Q: An arginine stands out at this site, set on a strand among aspartates, tyrosines and small hydrophobic residues. It belongs to the target, a Streptomyces killer toxin-like beta/gamma crystallin domain-containing protein from Streptomycetaceae.

The target sequence: MITKRIARASTLALATAALAGTFTVGGAGNAFAASGGGCNGSTQQACVSVNGSTLVADAYTNFANSNCTVDLVLYDRSTGYRWDTMAGCGLGWSHYVGTQVPNPTPGHVYQTQLIVNWGAGNVGVTWSPELTA

The starting minibinder, 84 residues long: SLEELARRALREARRAFEGSEMERFRDAVEEGLEREVERARREGGAEELRRRLRRALEALERKPDSPRERRYRIQDFITELFPQ

The two are predicted to dock like this:
């Protein structure tokens, strides 16, 4: 039995998991069918995924110094709409949580862009794989 | 010419970044553009860089309706200037 700290995480997280596990709508709600997504990159990685019924944009970096700023942008490629979050860079392996979209529009294509600004003429751009919701 | 487009892009970028939420990106983007021009001069690819610069300038020439849209045209400029 898994008795790790997971049971004490938060009631919101448990409620979300219970919602996903108790869906009983005949024929209409059998599964949230998303395809694609994941991460792309090496020392700067852009990611898009689905956790339960929520689409999540996030990123990872692994830098030897933290003298940079990131802009983490989630695109709905189907509409051209976007969301973004800016933050300072972390040292070493660092995780950046971007936009989360509950119940993303079925059939729309989403993609995350990570822009890293080092200054001194050095800007890096990485795109996640596309995710079809 | 490439040099004329680059000077125009620098001018428009400076104007677009001033007072924006992305102003911290300005110096790196301007220096990155200068670096791209130098690379094209040395190694070729000037036609491709001109094409990227025209698209980048088109992004900056949009009239923003809000601080969010101002940020978005800067993001588009960066995206065209620094493809993966």
């Amino acid at each position: 039995m898994i008795t790790k700290r997971i049971a004490r995480a938060s009631t919101l997280a448990l409620a979300t998991a219970a919602l996903a596990g108790t869906f009983t709508v005949g024929g209409a709600g059998n599964a949230f069918a998303a395809s694609g997504g994941g991460c792309n990159g090496s020392t700067q990685q852009a990611c898009v995924s689905v956790n339960g019924s929520t689409l999540v944009a996030d990123a990872y970096t692994n830098f030897a110094n933290s003298n940079c700023t990131v802009d983490l942008v989630l695109y709905d490629r189907s509409t051209g709409y976007r969301w973004d979050t800016m933050a300072g860079c972390g040292l070493g392996w660092s995780h950046y949580v971007g936009t989360q979209v509950p119940n993303p529009t079925p059939g729309h294509v989403y993609q995350t862009q990570l822009i890293v600004n080092w200054g001194a003429g050095n800007v890096g751009v990485t795109w996640s794989p596309e995710l079809t919701a | 010419s490439l040099e004329e487009l680059a000077r125009r892009a620098l001018r428009e970028a400076r104007r677009a970044f001033e007072g924006s939420e992305m102003e911290r990106f300005r110096d790196a983007v301007e220096e990155g553009l200068e670096r791209e021009v130098e690379r094209a001069r040395r190694e070729g690819g000037a036609e491709e860089l001109r094409r990227r610069l025209r698209r980048a300038l088109e992004a900056l020439e949009r009239k923003p309706d809000s601080p969010r849209e101002r940020r978005y045209r800067i993001q588009d400029f960066i995206t065209e200037l620094f493809p993966q």

How do they meet?

A: Every structure and binding effect here is computed, not measured. The arginine is target Arg82. Binder helix 4 meets it with Tyr72, Gln75 and Asp76. Helix 2 rests Phe25 on target Thr69, Ile115 and Asn117, then runs beside the target's Ala120 and Gly121 loop. This design is our first reference.

Q: What does R24I+Y72W do in round 1?

A: The pair is predicted to stabilize the complex and becomes the reference. On helix 2, Ile24 keeps the arginine's contact with target Thr69 and its backbone hydrogen bond to Asn117, so neither needs a charge. On helix 4, Trp72 still lies against target Arg82, giving up a hydrogen bond to its backbone but reaching Tyr81.

Binder Met22 and Phe25 gain contacts with target Met86 and Asp71, respectively, and binder Arg62 no longer sits near the like-charged Arg82. Broader packing may help, but neither mutation can be credited alone.

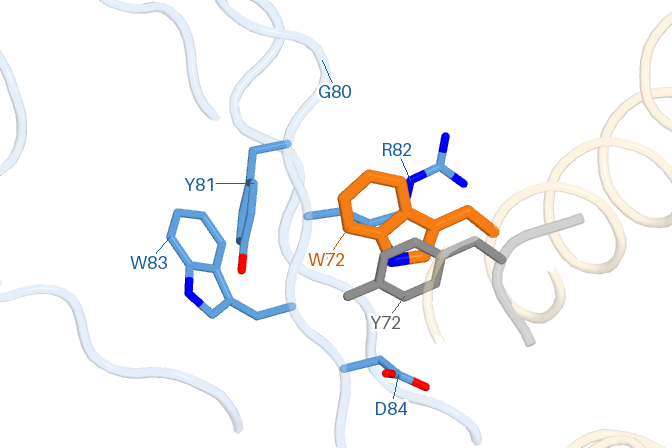
Y72W beside target Tyr81 and Arg82, with the old side chain gray, the new one orange and target residues blue. The close-ups each come from a single predicted structure, whose polar contacts are dashed; a bond that most other predictions lack is treated as absent in the text.

Q: And F25Y in round 2?

A: The modelled interaction gets much weaker, so Phe25 stays. Its ring sits among target Asp71, Met86, Ile115 and Asn117. Tyrosine hydrogen-bonds to the backbones of Asp71 and Ile115 but loses the packing against Asp71 and Met86. Those bonds probably fail to repay the cost of burying a hydroxyl.

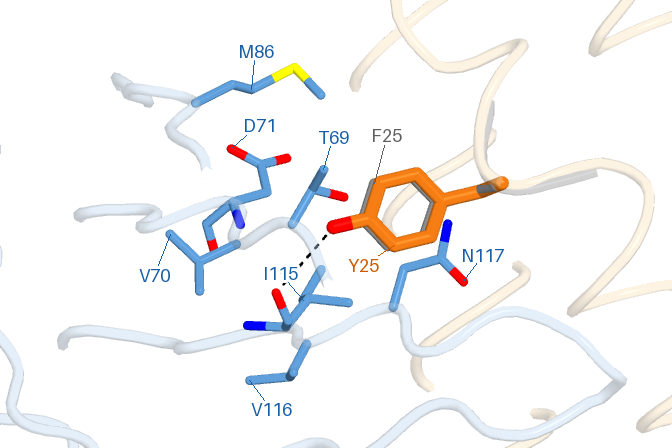
F25Y among target Asp71, Met86, Ile115 and Asn117.

Q: Round 3 is E21Y+Q75H. What happens?

A: It is predicted to destabilize the complex severely and is dropped. In the reference, binder Glu21 only grazes target Met86 from a loop, whereas Gln75 hydrogen-bonds to target Asp71, Arg82 and Asp84 and leans on Val73. The variant cannot be placed reliably. Losing an amide that both donates and accepts hydrogen bonds is a plausible cause, though Tyr21 may contribute.

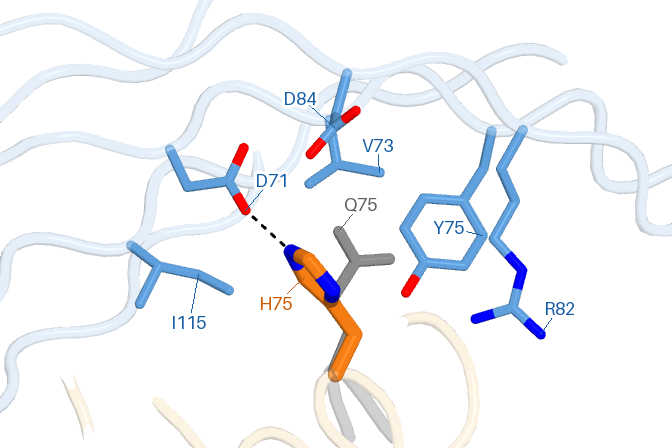
Q75H with target Asp71, Val73, Arg82 and Asp84.

Q: How does D27L+A28K fare in round 4?

A: The modelled interaction becomes far weaker, and the reference stands. On helix 2, Asp27 has no lasting target contact, while Ala28 sits against target Gly119. Lysine may be too large for such a close approach, but there is no dependable binding geometry to check.

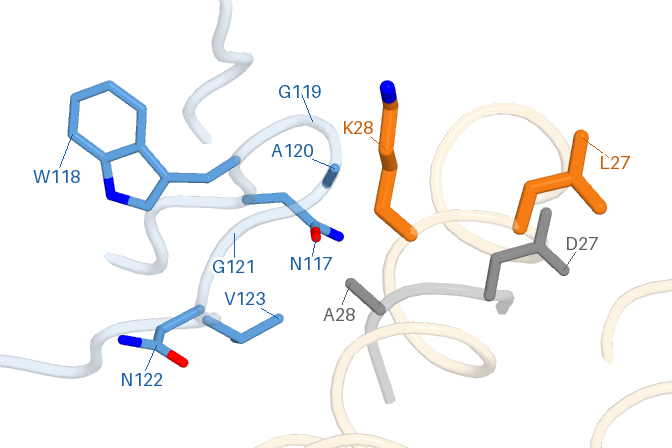
A28K and D27L near target Gly119, Ala120 and Gly121.

Q: What about T79S+F82L in round 5?

A: A large destabilization is predicted, so neither is kept. Thr79 on helix 4 hydrogen-bonds to target Gln113, and Phe82 in the binder's following loop covers target Val123. Shrinking both could remove useful packing. The variant's placement is uncertain, and this round cannot separate the two.

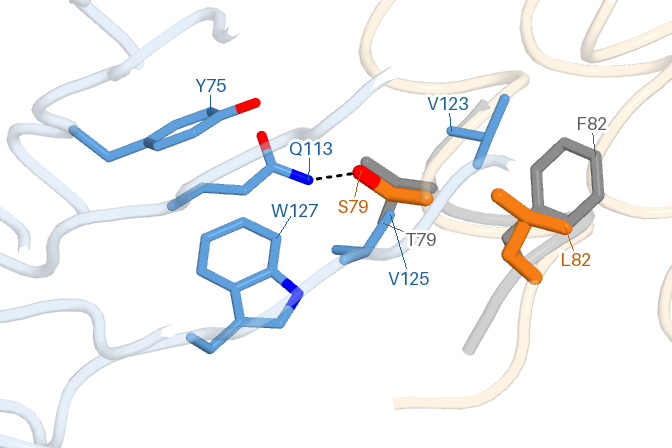
T79S and F82L with target Gln113, Val123 and Trp127.

Q: Round 6 brings A28V+Q75M. What is the result?

A: This pair is predicted to destabilize the complex greatly and is discarded. Valine adds bulk where binder Ala28 meets target Gly119, and methionine cannot reproduce the hydrogen bonds of binder Gln75. Either could matter, and no trustworthy arrangement emerges to show which.

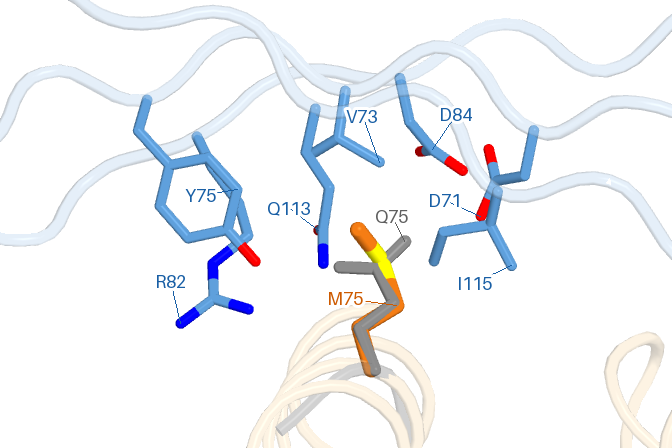
Q75M, laid onto the earlier design's pose, near target Asp71, Arg82 and Asp84.

Q: And Q75H+Q84M in round 7?

A: Again the modelled interaction gets much weaker, leaving the reference in place. Besides altering position 75, this replaces the binder's terminal Gln84, which rests on target Trp127. The new contacts cannot be determined, but replacing Gln75 is now a recurring feature of large losses.

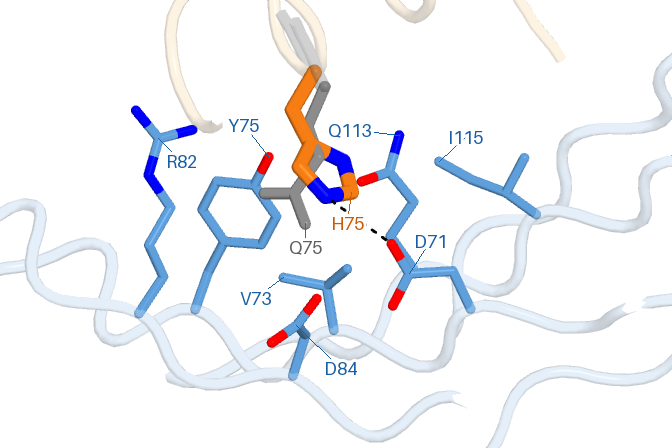
Q75H amid target Asp71, Arg82, Asp84 and Gln113.

Q: What does R71K do in round 8?

A: The modelled interaction gets stronger, and Lys71 joins the reference. This helix 4 residue keeps the salt bridge to target Asp84 and now also packs against it. The shorter side chain seems to fit better while supplying the same charge.

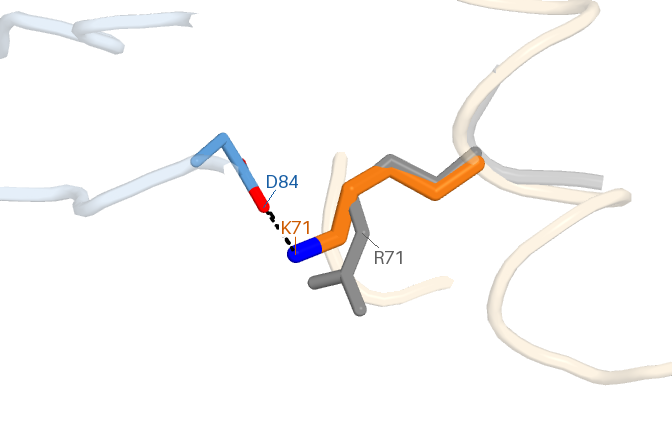
R71K next to target Asp84.

Q: How about R35E+Q75H in round 9?

A: It is predicted to destabilize the complex sharply and is not retained. On helix 2, Arg35 hydrogen-bonds to target Asn122 and the backbones of Ala120 and Gly121, whereas Glu35 merely brushes Gly121. Binder His75 still bonds to target Asp71 and packs against it and Ile115, but loses the bonds to Arg82 and Asp84.

Binder Lys71 and Trp72 lose contacts too, despite some new packing elsewhere. Histidine apparently cannot span the charged cluster as glutamine does, though both mutations remove hydrogen bonds.

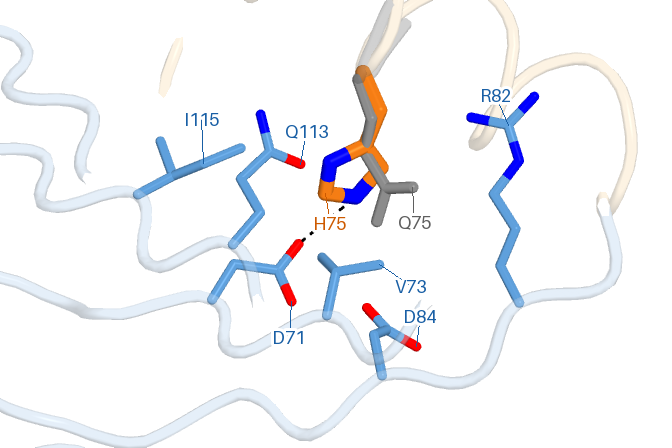
Q75H with target Asp71, Arg82, Asp84 and Ile115.

Q: Round 10 is W72E. Which way does it go?

A: The modelled interaction is much weaker, so Trp72 remains. Glutamate keeps the packing and backbone hydrogen bond with target Arg82, but forms no salt bridge and loses target Tyr81. A new bond from binder Arg68 to the Arg82 backbone does not compensate. A broad aromatic surface probably matters more here than an opposite charge.

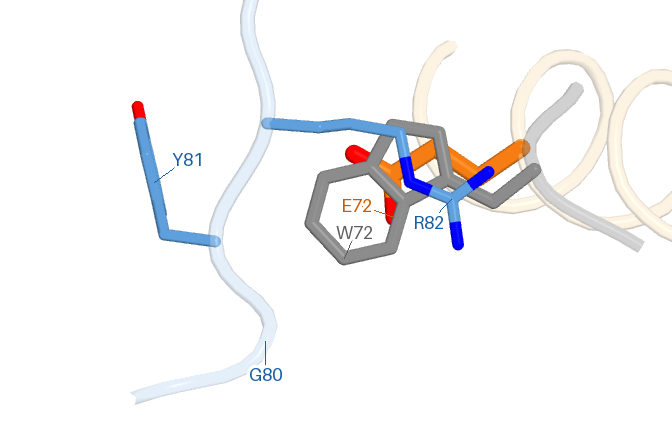
W72E beside target Gly80, Tyr81 and Arg82.

Q: What comes of E18A+R50E in round 11?

A: Predicted stability is essentially unchanged, and so is the reference. Binder positions 18, in a loop, and 50, on helix 3, make no persistent target contact before or after.

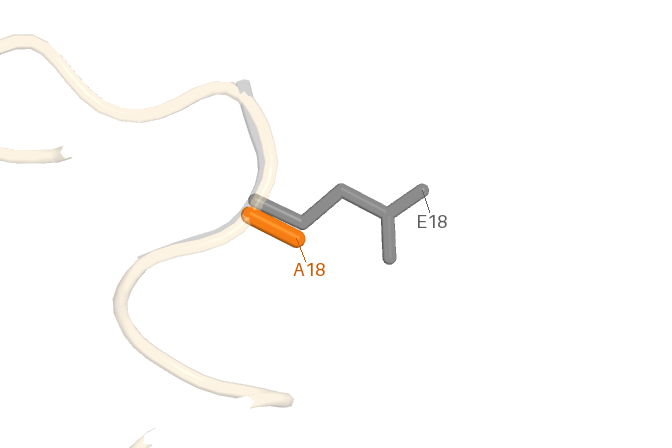
E18A, with no target residue close enough to draw.

Q: And K63P+T79S in round 12?

A: The modelled interaction stays about level, so the pair is not adopted. Binder loop position 63 remains off the interface. Ser79 keeps the hydrogen bond to target Gln113 but loses threonine's contact with Trp127. Binder Ala28 gains a backbone bond to target Gly119, while binder Arg35 loses its bond to Ala120. Serine looks tolerable, which casts suspicion on F82L in round 5.

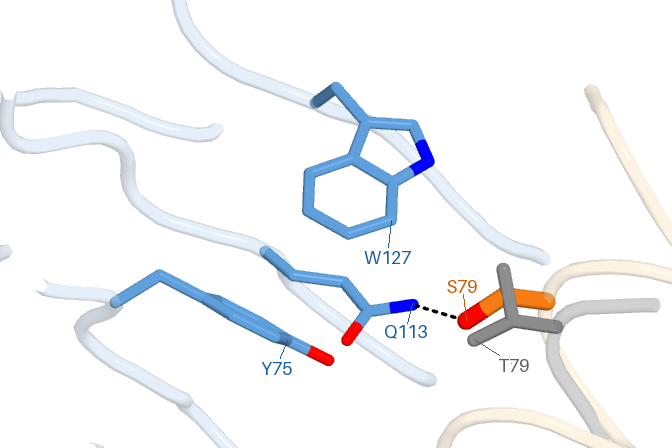
T79S near target Tyr75, Gln113 and Trp127.

Q: What does G32H do in round 13?

A: It is predicted to destabilize the complex, and Gly32 stays. Either residue at this helix 2 position only skims target Gly121. Binder Phe25 and Ala28 even gain packing, against target Val123 and Gly121, so the contacts do not explain the loss.

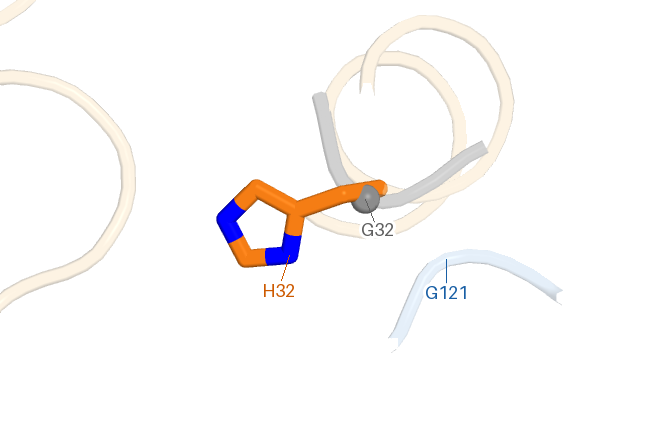
G32H beside target Gly121.

Q: Round 14 combines E31A+D76Q. What follows?

A: The modelled interaction gets far weaker, and both are dropped. On helix 2, Ala31 still touches target Ala120 but lacks glutamate's hydrogen bond to the Gly121 backbone. On helix 4, Gln76 reduces the salt bridge with target Arg82 to a neutral hydrogen bond. Binder Gln75 also loses its bond to Arg82, and Phe25 leaves target Met86. One or both carboxylates probably anchor the binder.

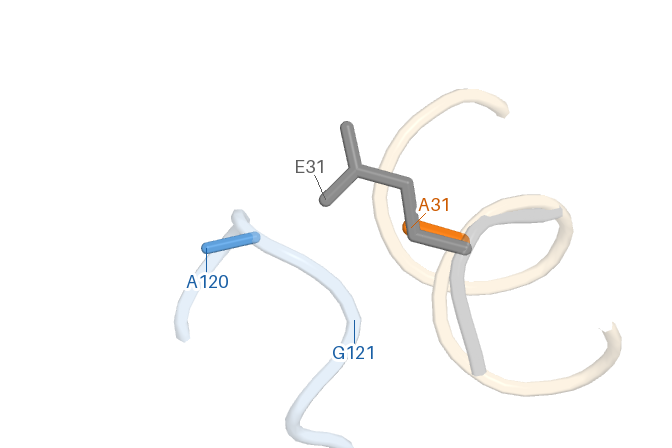
E31A by target Ala120 and Gly121.

Q: How does E36K+T79S fare in round 15?

A: It is predicted to stabilize the complex and becomes the reference. Position 36 on helix 2 has no steady partner either way. Ser79 again keeps target Gln113 and releases Trp127. Binder Gln84 gains a hydrogen bond to the Trp127 backbone, while Phe25 loses target Met86. The new bond or longer-range electrostatics may help, but the contacts give no clear explanation.

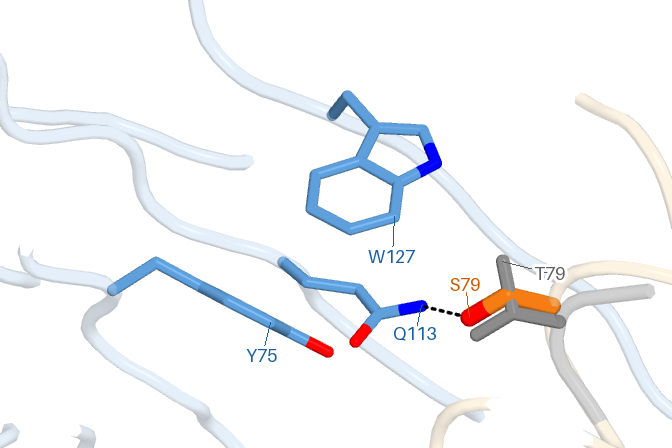
T79S with target Tyr75, Gln113 and Trp127.

Q: And E18A+R35Q+K63P in round 16?

A: The modelled interaction gets stronger, and all three enter the reference. Binder Gln35 keeps arginine's hydrogen bond to the target Ala120 backbone with a shorter, neutral side chain. Ala18 and Pro63 remain off the interface, though proline may stiffen its loop. Both appeared in neutral rounds, which hints at Gln35 without isolating it.

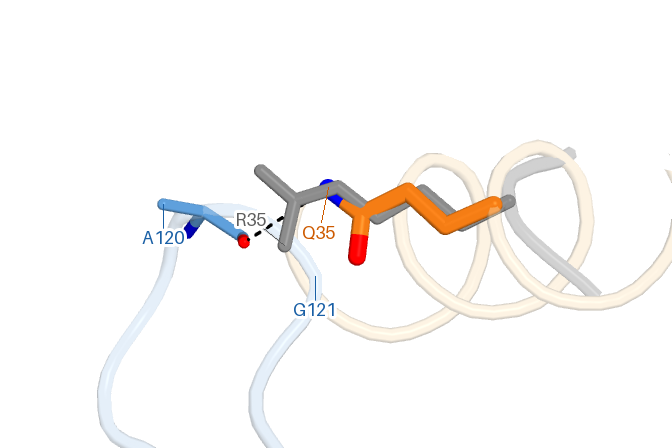
R35Q next to target Ala120 and Gly121.

Q: Which design comes out best overall?

A: The round 16 design, whose modelled interaction is far stronger than the starting one and whose interface is confidently predicted. It carries E18A+R24I+R35Q+E36K+K63P+R71K+Y72W+T79S.

Its sequence: SLEELARRALREARRAFAGSEMEIFRDAVEEGLEQKVERARREGGAEELRRRLRRALEALERPPDSPRERKWRIQDFISELFPQ

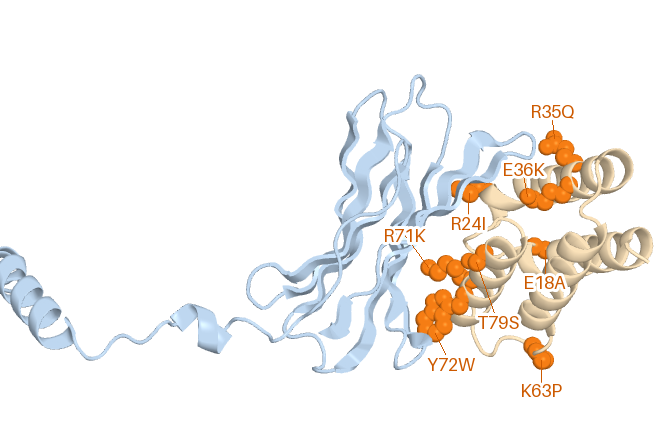
The whole final complex, with the target pale blue, the binder pale orange and side chains that differ from the start as orange spheres.

Q: So what does this target want from a binder?

A: On helix 4, the predictions favor Gln75 bridging target Asp71, Arg82 and Asp84, flanked by Lys71 for Asp84 and Asp76 for Arg82. They also favor a large aromatic at binder position 72 over target Tyr81 and Arg82, and a small hydroxyl side chain at 79 for target Gln113. Binder Phe25, Ile78 and Phe82 supply nonpolar cover for target Ile115 and Val123. Along the target's Gly119 to Gly121 stretch, the preferred binder keeps positions 28 and 32 small and reaches the backbone with Glu31 and Gln35.

The predictions argue against tyrosine at binder position 25, histidine at 32 and glutamate at 72. Replacing Gln75, enlarging Ala28, shrinking Phe82 and removing the carboxylates at 31 and 76 also look unfavorable, although that evidence comes only from paired mutations.